A nanobody against a TIGR03067 domain-containing protein

A histidine, the only one in the target sequence, sits in a loop at the binding site, in the company of tyrosines and aliphatic side chains. The target is a TIGR03067 domain-containing protein from Opitutaceae, and the binder is a 121-residue nanobody. Nothing here is measured: all structures and outcomes are computed predictions.

Target sequence: MAAESVNDFEGDWSVVGGRLGGASIPLPETTLSICADAYVVTSETGRDTGKLVWGDADGPLTVDLIGTTGAHAGNTIKAIARVRGDVMQLCYTVDGSARPDGFDVASGTPVVTVRYRRVRANA

Starting binder: QVQLQESGGGLVQAGGSLRLSCTYSGQIGFIRILGWFRQAPGKERETVATIVESDGIAQYADAVKGRFTISRDNAKDTVYLEMNSLKPEDTAVYYCASGDITETGFVSPNWGQGTQVTVSS

Computed backbone of the complex, before any changes:
Amino acid sequence: MAAESVNDFEGDWSVVGGRLGGASIPLPETTLSICADAYVVTSETGRDTGKLVWGDADGPLTVDLIGTTGAHAGNTIKAIARVRGDVMQLCYTVDGSARPDGFDVASGTPVVTVRYRRVRANA
Amino acid sequence: QVQLQESGGGLVQAGGSLRLSCTYSGQIGFIRILGWFRQAPGKERETVATIVESDGIAQYADAVKGRFTISRDNAKDTVYLEMNSLKPEDTAVYYCASGDITETGFVSPNWGQGTQVTVSS
């Protein structure tokens, strides 16, 4: 059974951290908004929009982030994704050519893992 | 944007050595990873070696461990790949790449044009 439904990804997500292989990387403050088959990423200085194509796989849930505007326009990020509680992880290979096999990223691989926390507005 | 230019490729006999160079320019303050990748005809591009900006740690594909060394010269904005004990299997186009963190937080590659390495038996 897939552990997640695509609906679990709906909503707004604030970045909390990132890793490249075994090393932490600094990330700007961003919000990733997911609605249906679309995403928007916003930061103080930038905005990307694009489309999501979700896959069915025997392994982790797959998603392509297909950029339409902003710095990623015309590029596709081939990722795996999961939600656990109010935390989402997005994992992809830097070169964009292949999907990671899982979320346990070995040292020496050019795989990025980004962690987001669901935005719980105090409204 | 970061621009990257590779050099140092060529024809070499098995057991020989080459040093590849990659000079980078432009908006280099956002570079978070530098690396060498290779693509043989009809094959997927694969990672050879990377170096992470924040901690300076180098990582290598299993096939090249002990034979290749990645290094940086910050004074020259250049990353190197020292390749020793070359094998015919190392024949490929070698690409330099930088992994920039964009203003929206994705890590995005910038690629060089590639330099051919051919190892004859």

Numbering runs sequentially along each chain, with no antibody scheme. In the starting model, CDR3 makes most of the interface. Binder F106 rests against that histidine, H72, and the target's Y39, V41, L65 and I77, while binder T104 hydrogen-bonds to target D48. Each variant is built on the working design, the best so far, and compared with it.

1. The thing to know about E103R+G105S+P109A is that it weakens the predicted interaction. In CDR3, E103 has a backbone hydrogen bond to target S43, G105 grazes target L27 and P28, and P109 lies against target V94. The variant has no reliable pose, so its contacts cannot single out a cause.

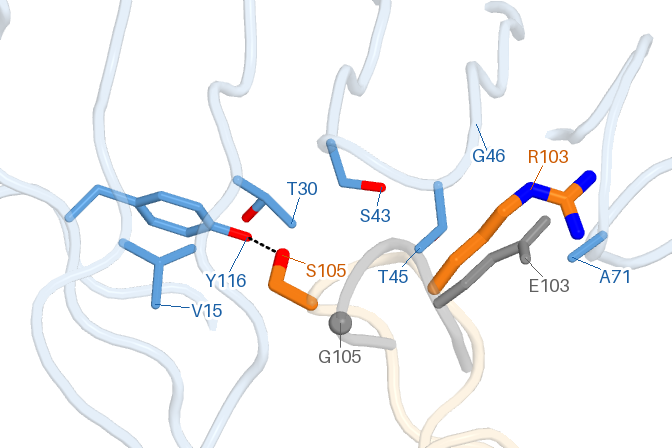
E103R and G105S near target T30, S43 and T45, with old side chains gray, new ones orange and target residues blue. These views use one predicted model apiece and draw its polar contacts as dashes; the text follows the consensus of the predictions, so the two can differ.

2. I33E+I101P+E103N seems to diminish predicted affinity sharply. I33 in CDR1 and I101 in CDR3 originally cover target L20 and L27, respectively. A charge beside leucine or a proline constraining the loop could be costly, but the placement is uncertain and neither can be separated from E103N.

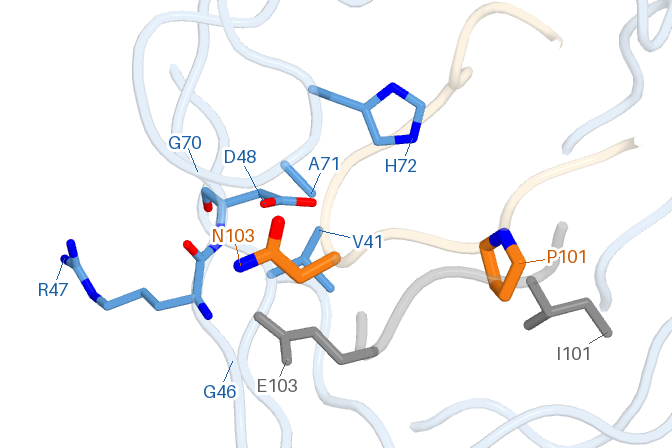
E103N and I101P, laid onto the earlier pose, with target V41, D48 and H72.

3. Predicted binding under G105Q+V107M is impaired. Both CDR3 side chains grow, one where glycine skims target L27 and P28, the other where valine meets target V94 and V112. Crowding is possible, but there is no dependable pose to show it.

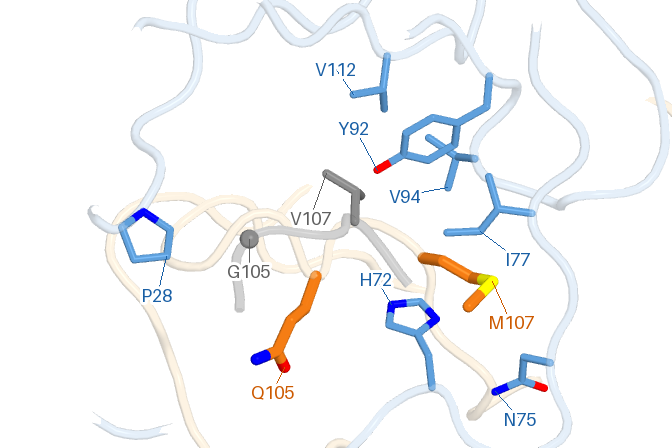
V107M and G105Q, laid onto the earlier pose, with target P28, V94 and V112.

4. Carrying V52M+E103W, the binder is predicted to bind like the working design, though in a shifted pose. CDR2 position 52, previously without a steady partner, reaches target L20 and I25. W103 trades the backbone bond to target S43 for one to Y92 and lies against the target's L32, Y39, V41 and L65. Binder T102 and T104 lose contacts, which may offset the new hydrophobic packing. Neither mutation is kept.

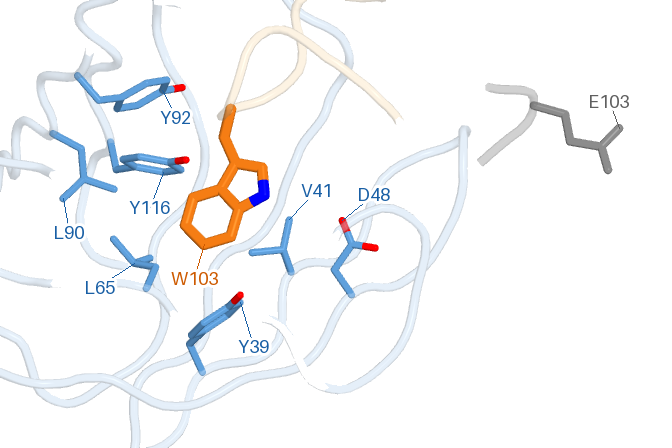
E103W with target Y39, V41, L65 and Y92, the old binder laid onto the new pose.

5. The thing to know about G105S alone is that it weakens the modelled interaction with the target. Glycine only brushes target L27 and P28, and serine yields no trustworthy pose. In this background the loop may rely on glycine's flexibility, which could also have mattered in variants 1 and 3.

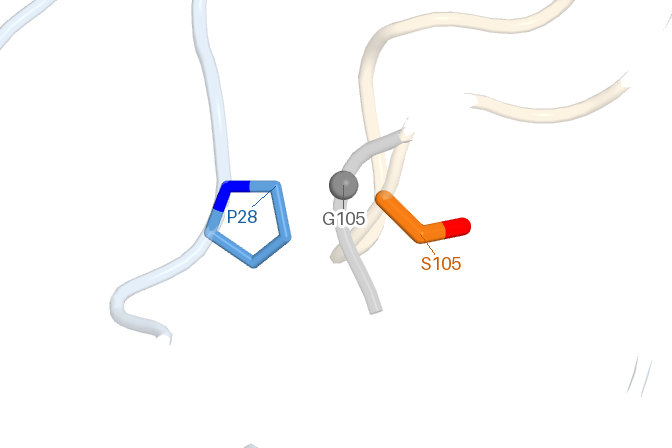
G105S, laid onto the earlier pose, beside target P28.

6. I101F+F106G seems to diminish computed affinity. It enlarges the side chain on target L27 and removes the ring from the hydrophobic patch around target Y39, L65 and I77. Uncovering that patch is a plausible cost, but the mutations come together and the pose is unresolved.

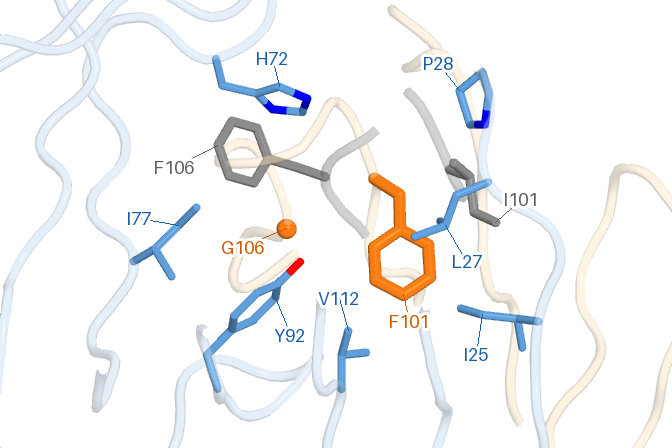
F106G and I101F with target L27, H72 and I77.

7. Modelled binding under F106Y is preserved. The tyrosine stays on target H72 and I77, leaves Y39, V41 and L65, and meets Y92. The patch apparently accepts either aromatic ring, with no clear benefit from the hydroxyl. The working design retains F106.

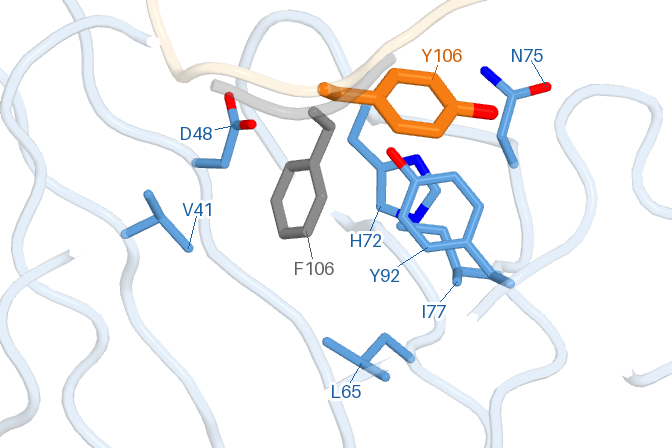
F106Y among target L65, H72, I77 and Y92.

8. With F106R, the binder is expected to bind worse than the working design. A flexible, charged side chain replaces the ring on target Y39, V41, L65, H72 and I77, and no convincing pose emerges. Together with variant 7, this suggests that the patch prefers an uncharged aromatic group.

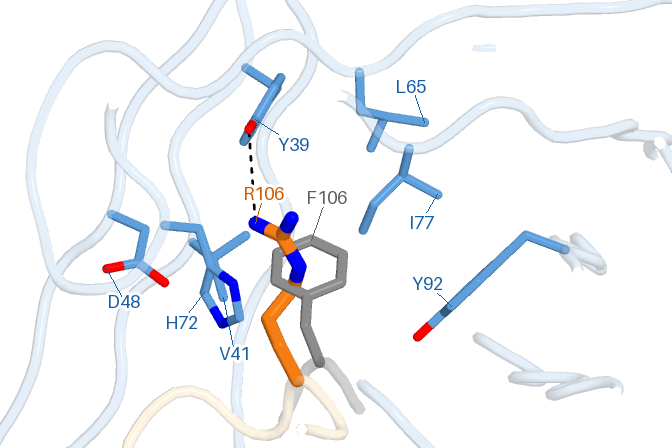
F106R with target Y39, V41, L65 and I77.

9. The thing to know about I33F+D55A+S108G is that it greatly weakens the predicted interaction. I33 lies on target L20, whereas D55 in CDR2 and S108 in CDR3 have no lasting target contact. Extra bulk at 33 or altered loop shapes might be responsible, but without a settled pose the cause stays open.

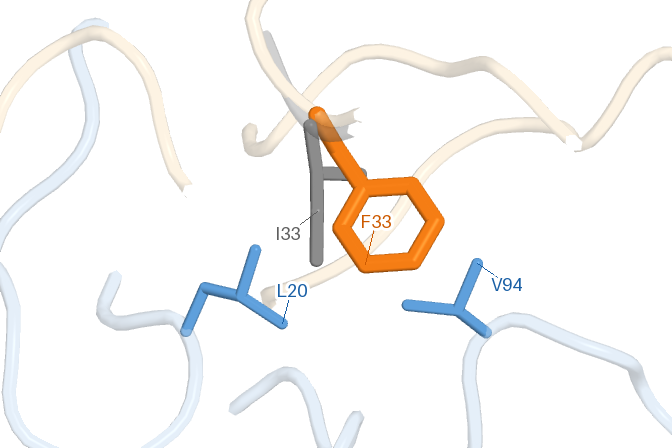
I33F, laid onto the earlier pose, with target L20 and V94.

10. P109E seems to lower predicted affinity. The proline sits against target V94, and the variant cannot be placed reliably. Glutamate would bring negative charge next to that nonpolar residue and to target D95, a likely mismatch.

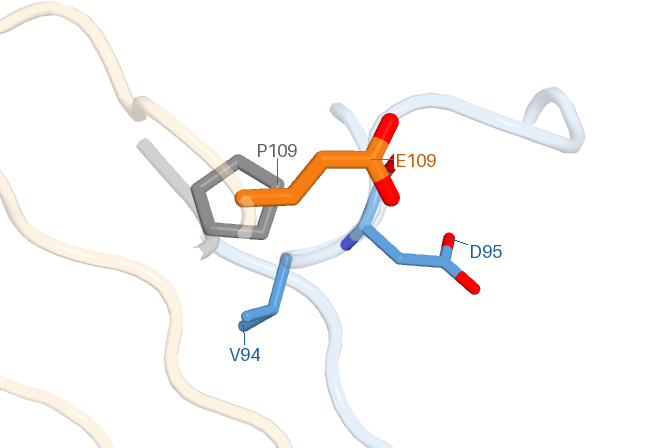
P109E beside target V94 and D95.

11. Predicted binding under G99I is greatly improved. Glycine at the base of CDR3 has no steady target contact, whereas isoleucine reaches target V94. Binder I31 also picks up target L27, and binder F106 exchanges target V41 for N75. The branched side chain probably fills a hydrophobic gap and may also steady the loop. G99I enters the working design.

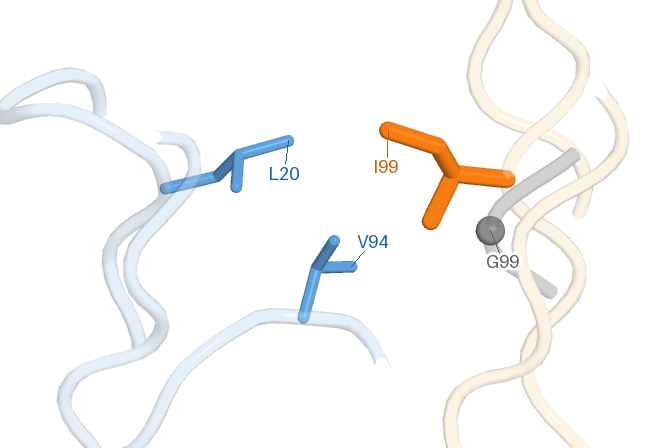
G99I with target L20 and V94.

12. Carrying G105S on this new background, the binder is predicted to bind worse than the working design. Where glycine grazes target P28 and Y92, serine hydrogen-bonds to target T30 and the P28 backbone. Binder F106 gains target Y39, V41 and D48 but loses N75, and binder I99 leaves target V94. The contacts do not clearly explain the decline, but new hydrogen bonds evidently need not bring a net gain. G105 stays.

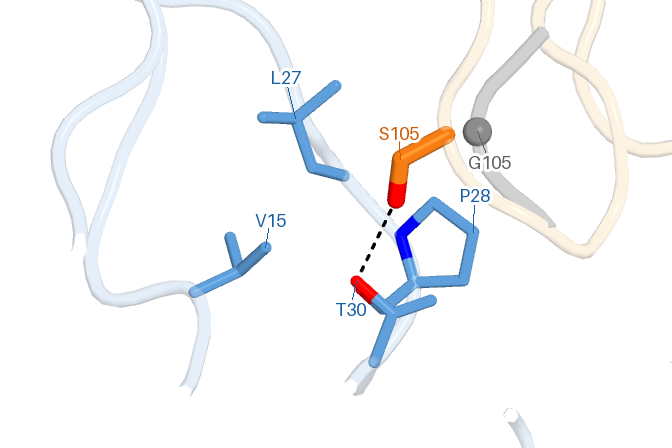
G105S with target L27, P28 and T30.

13. The thing to know about E103R+P109G is that it strengthens the predicted interaction. Arginine keeps the backbone bond to target S43 and the bond to T45 that glutamate makes in the working design, and adds packing against T45. Glycine gives up proline's contacts with target V94 and D95 for a backbone-to-backbone hydrogen bond with V94. Binder I99 gains target L20, and binder F106 regains target Y39 and V41 while leaving N75. A freer loop may seat better, though neither mutation is isolated. Both are carried forward.

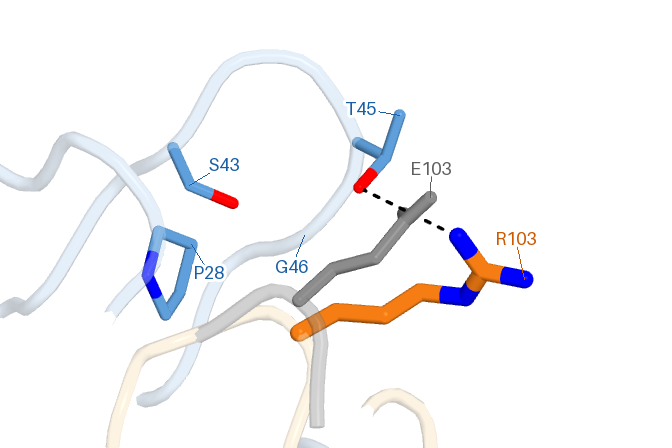
E103R with target S43, T45 and G46.

14. I33F+T104A seems to cut predicted affinity severely. Position 33 touches target I25 with either side chain. Alanine at 104 still meets target V41 and D48, but loses threonine's hydrogen bond to D48 and its packing on G46 and R47. Binder R103 also loses its bonds to target S43 and T45. This suggests that the threonine anchors the loop, although I33F, also present in variant 9, may share the cost.

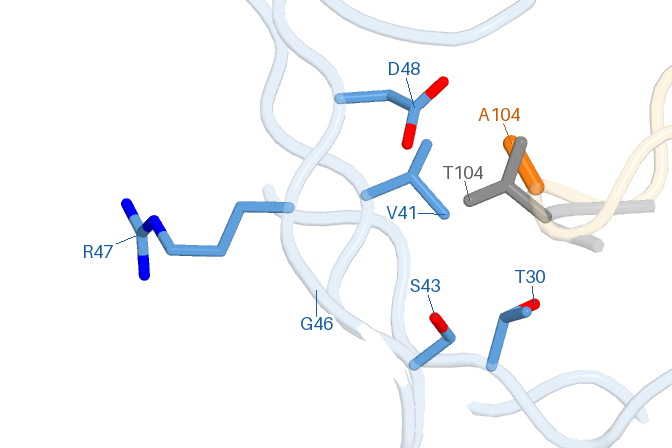
T104A with target V41, G46, R47 and D48.

15. Computed binding under F30Y+R103S is essentially preserved. In CDR1, tyrosine packs against target P28, which phenylalanine only skims. Serine keeps the backbone bond to target S43 but drops T45, and binder I99 slips off target V94. Either the changes cancel or these side-chain contacts matter little. The working design is unchanged.

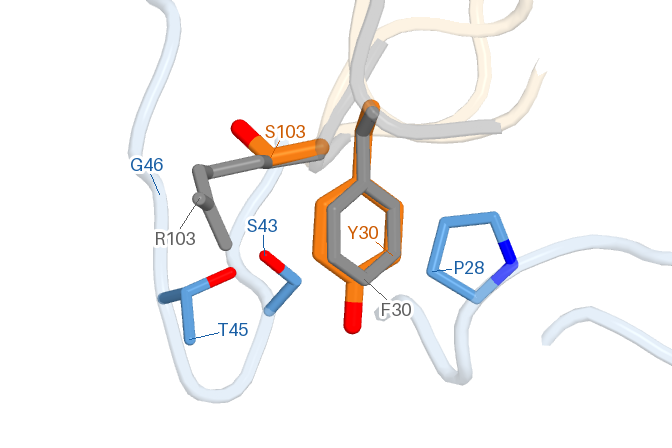
R103S and F30Y with target P28, S43 and T45.

16. Carrying Q59Y+T102S+G105S, the binder is predicted to bind better than the working design. In CDR2, Y59 replaces a hydrogen bond to the target S24 backbone with packing on target G22 and A23. S102 leaves target A71 and only grazes P28. S105 turns glycine's glancing contacts into packing on target L27 and T30, with hydrogen bonds to T30 and the P28 backbone. Binder I101 gains target I25 and P26. Binder I99 and G109 lose target V94, while binder W111 swaps its bond to target D95 for one to the V94 backbone. Because G105S alone lowers predicted binding in variants 5 and 12, it either depends on the changed background or is outweighed by its companions. All three are kept.

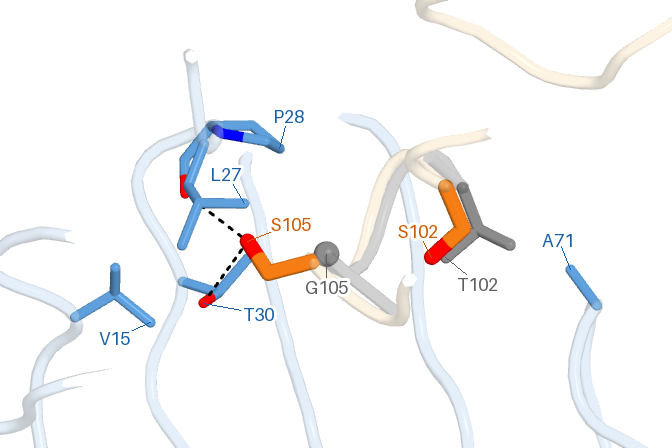
G105S and T102S with target L27, P28, T30 and A71.

The best design overall carries Q59Y+G99I+T102S+E103R+G105S+P109G. It has a confidently modelled interface and is predicted to bind far better than the start.

Final binder: QVQLQESGGGLVQAGGSLRLSCTYSGQIGFIRILGWFRQAPGKERETVATIVESDGIAYYADAVKGRFTISRDNAKDTVYLEMNSLKPEDTAVYYCASIDISRTSFVSGNWGQGTQVTVSS

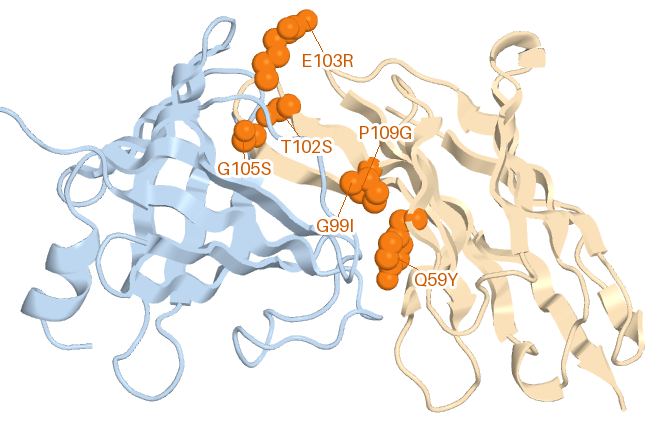
The final complex, with the target pale blue, the binder pale orange and side chains that differ from the start as orange spheres.

For this target, the predictions favor a CDR3 that combines hydrophobic packing with well-placed hydrogen bonds. Binder position 106 wants an aromatic ring, phenylalanine or tyrosine, on the patch around target H72 and I77. Position 99 favors isoleucine over glycine near target L20 and V94, the clearest gain from a single mutation. Threonine at 104, bonded to target D48, appears worth preserving. Position 103 is more permissive, since glutamate, arginine and serine all support the backbone bond to target S43.

Around this core, binder I33 and I101 cover the target loop from I25 to L27, V107 meets target Y92 and V112, and framework W111 lies on target V94, D95 and P110. Tyrosine at 59, serine at 102 and 105, and glycine at 109 are supported only in combinations. The predictions argue against arginine at 106, glutamate at 109 and serine introduced alone at 105. They also counsel caution in replacing I33, although that change is never tested by itself.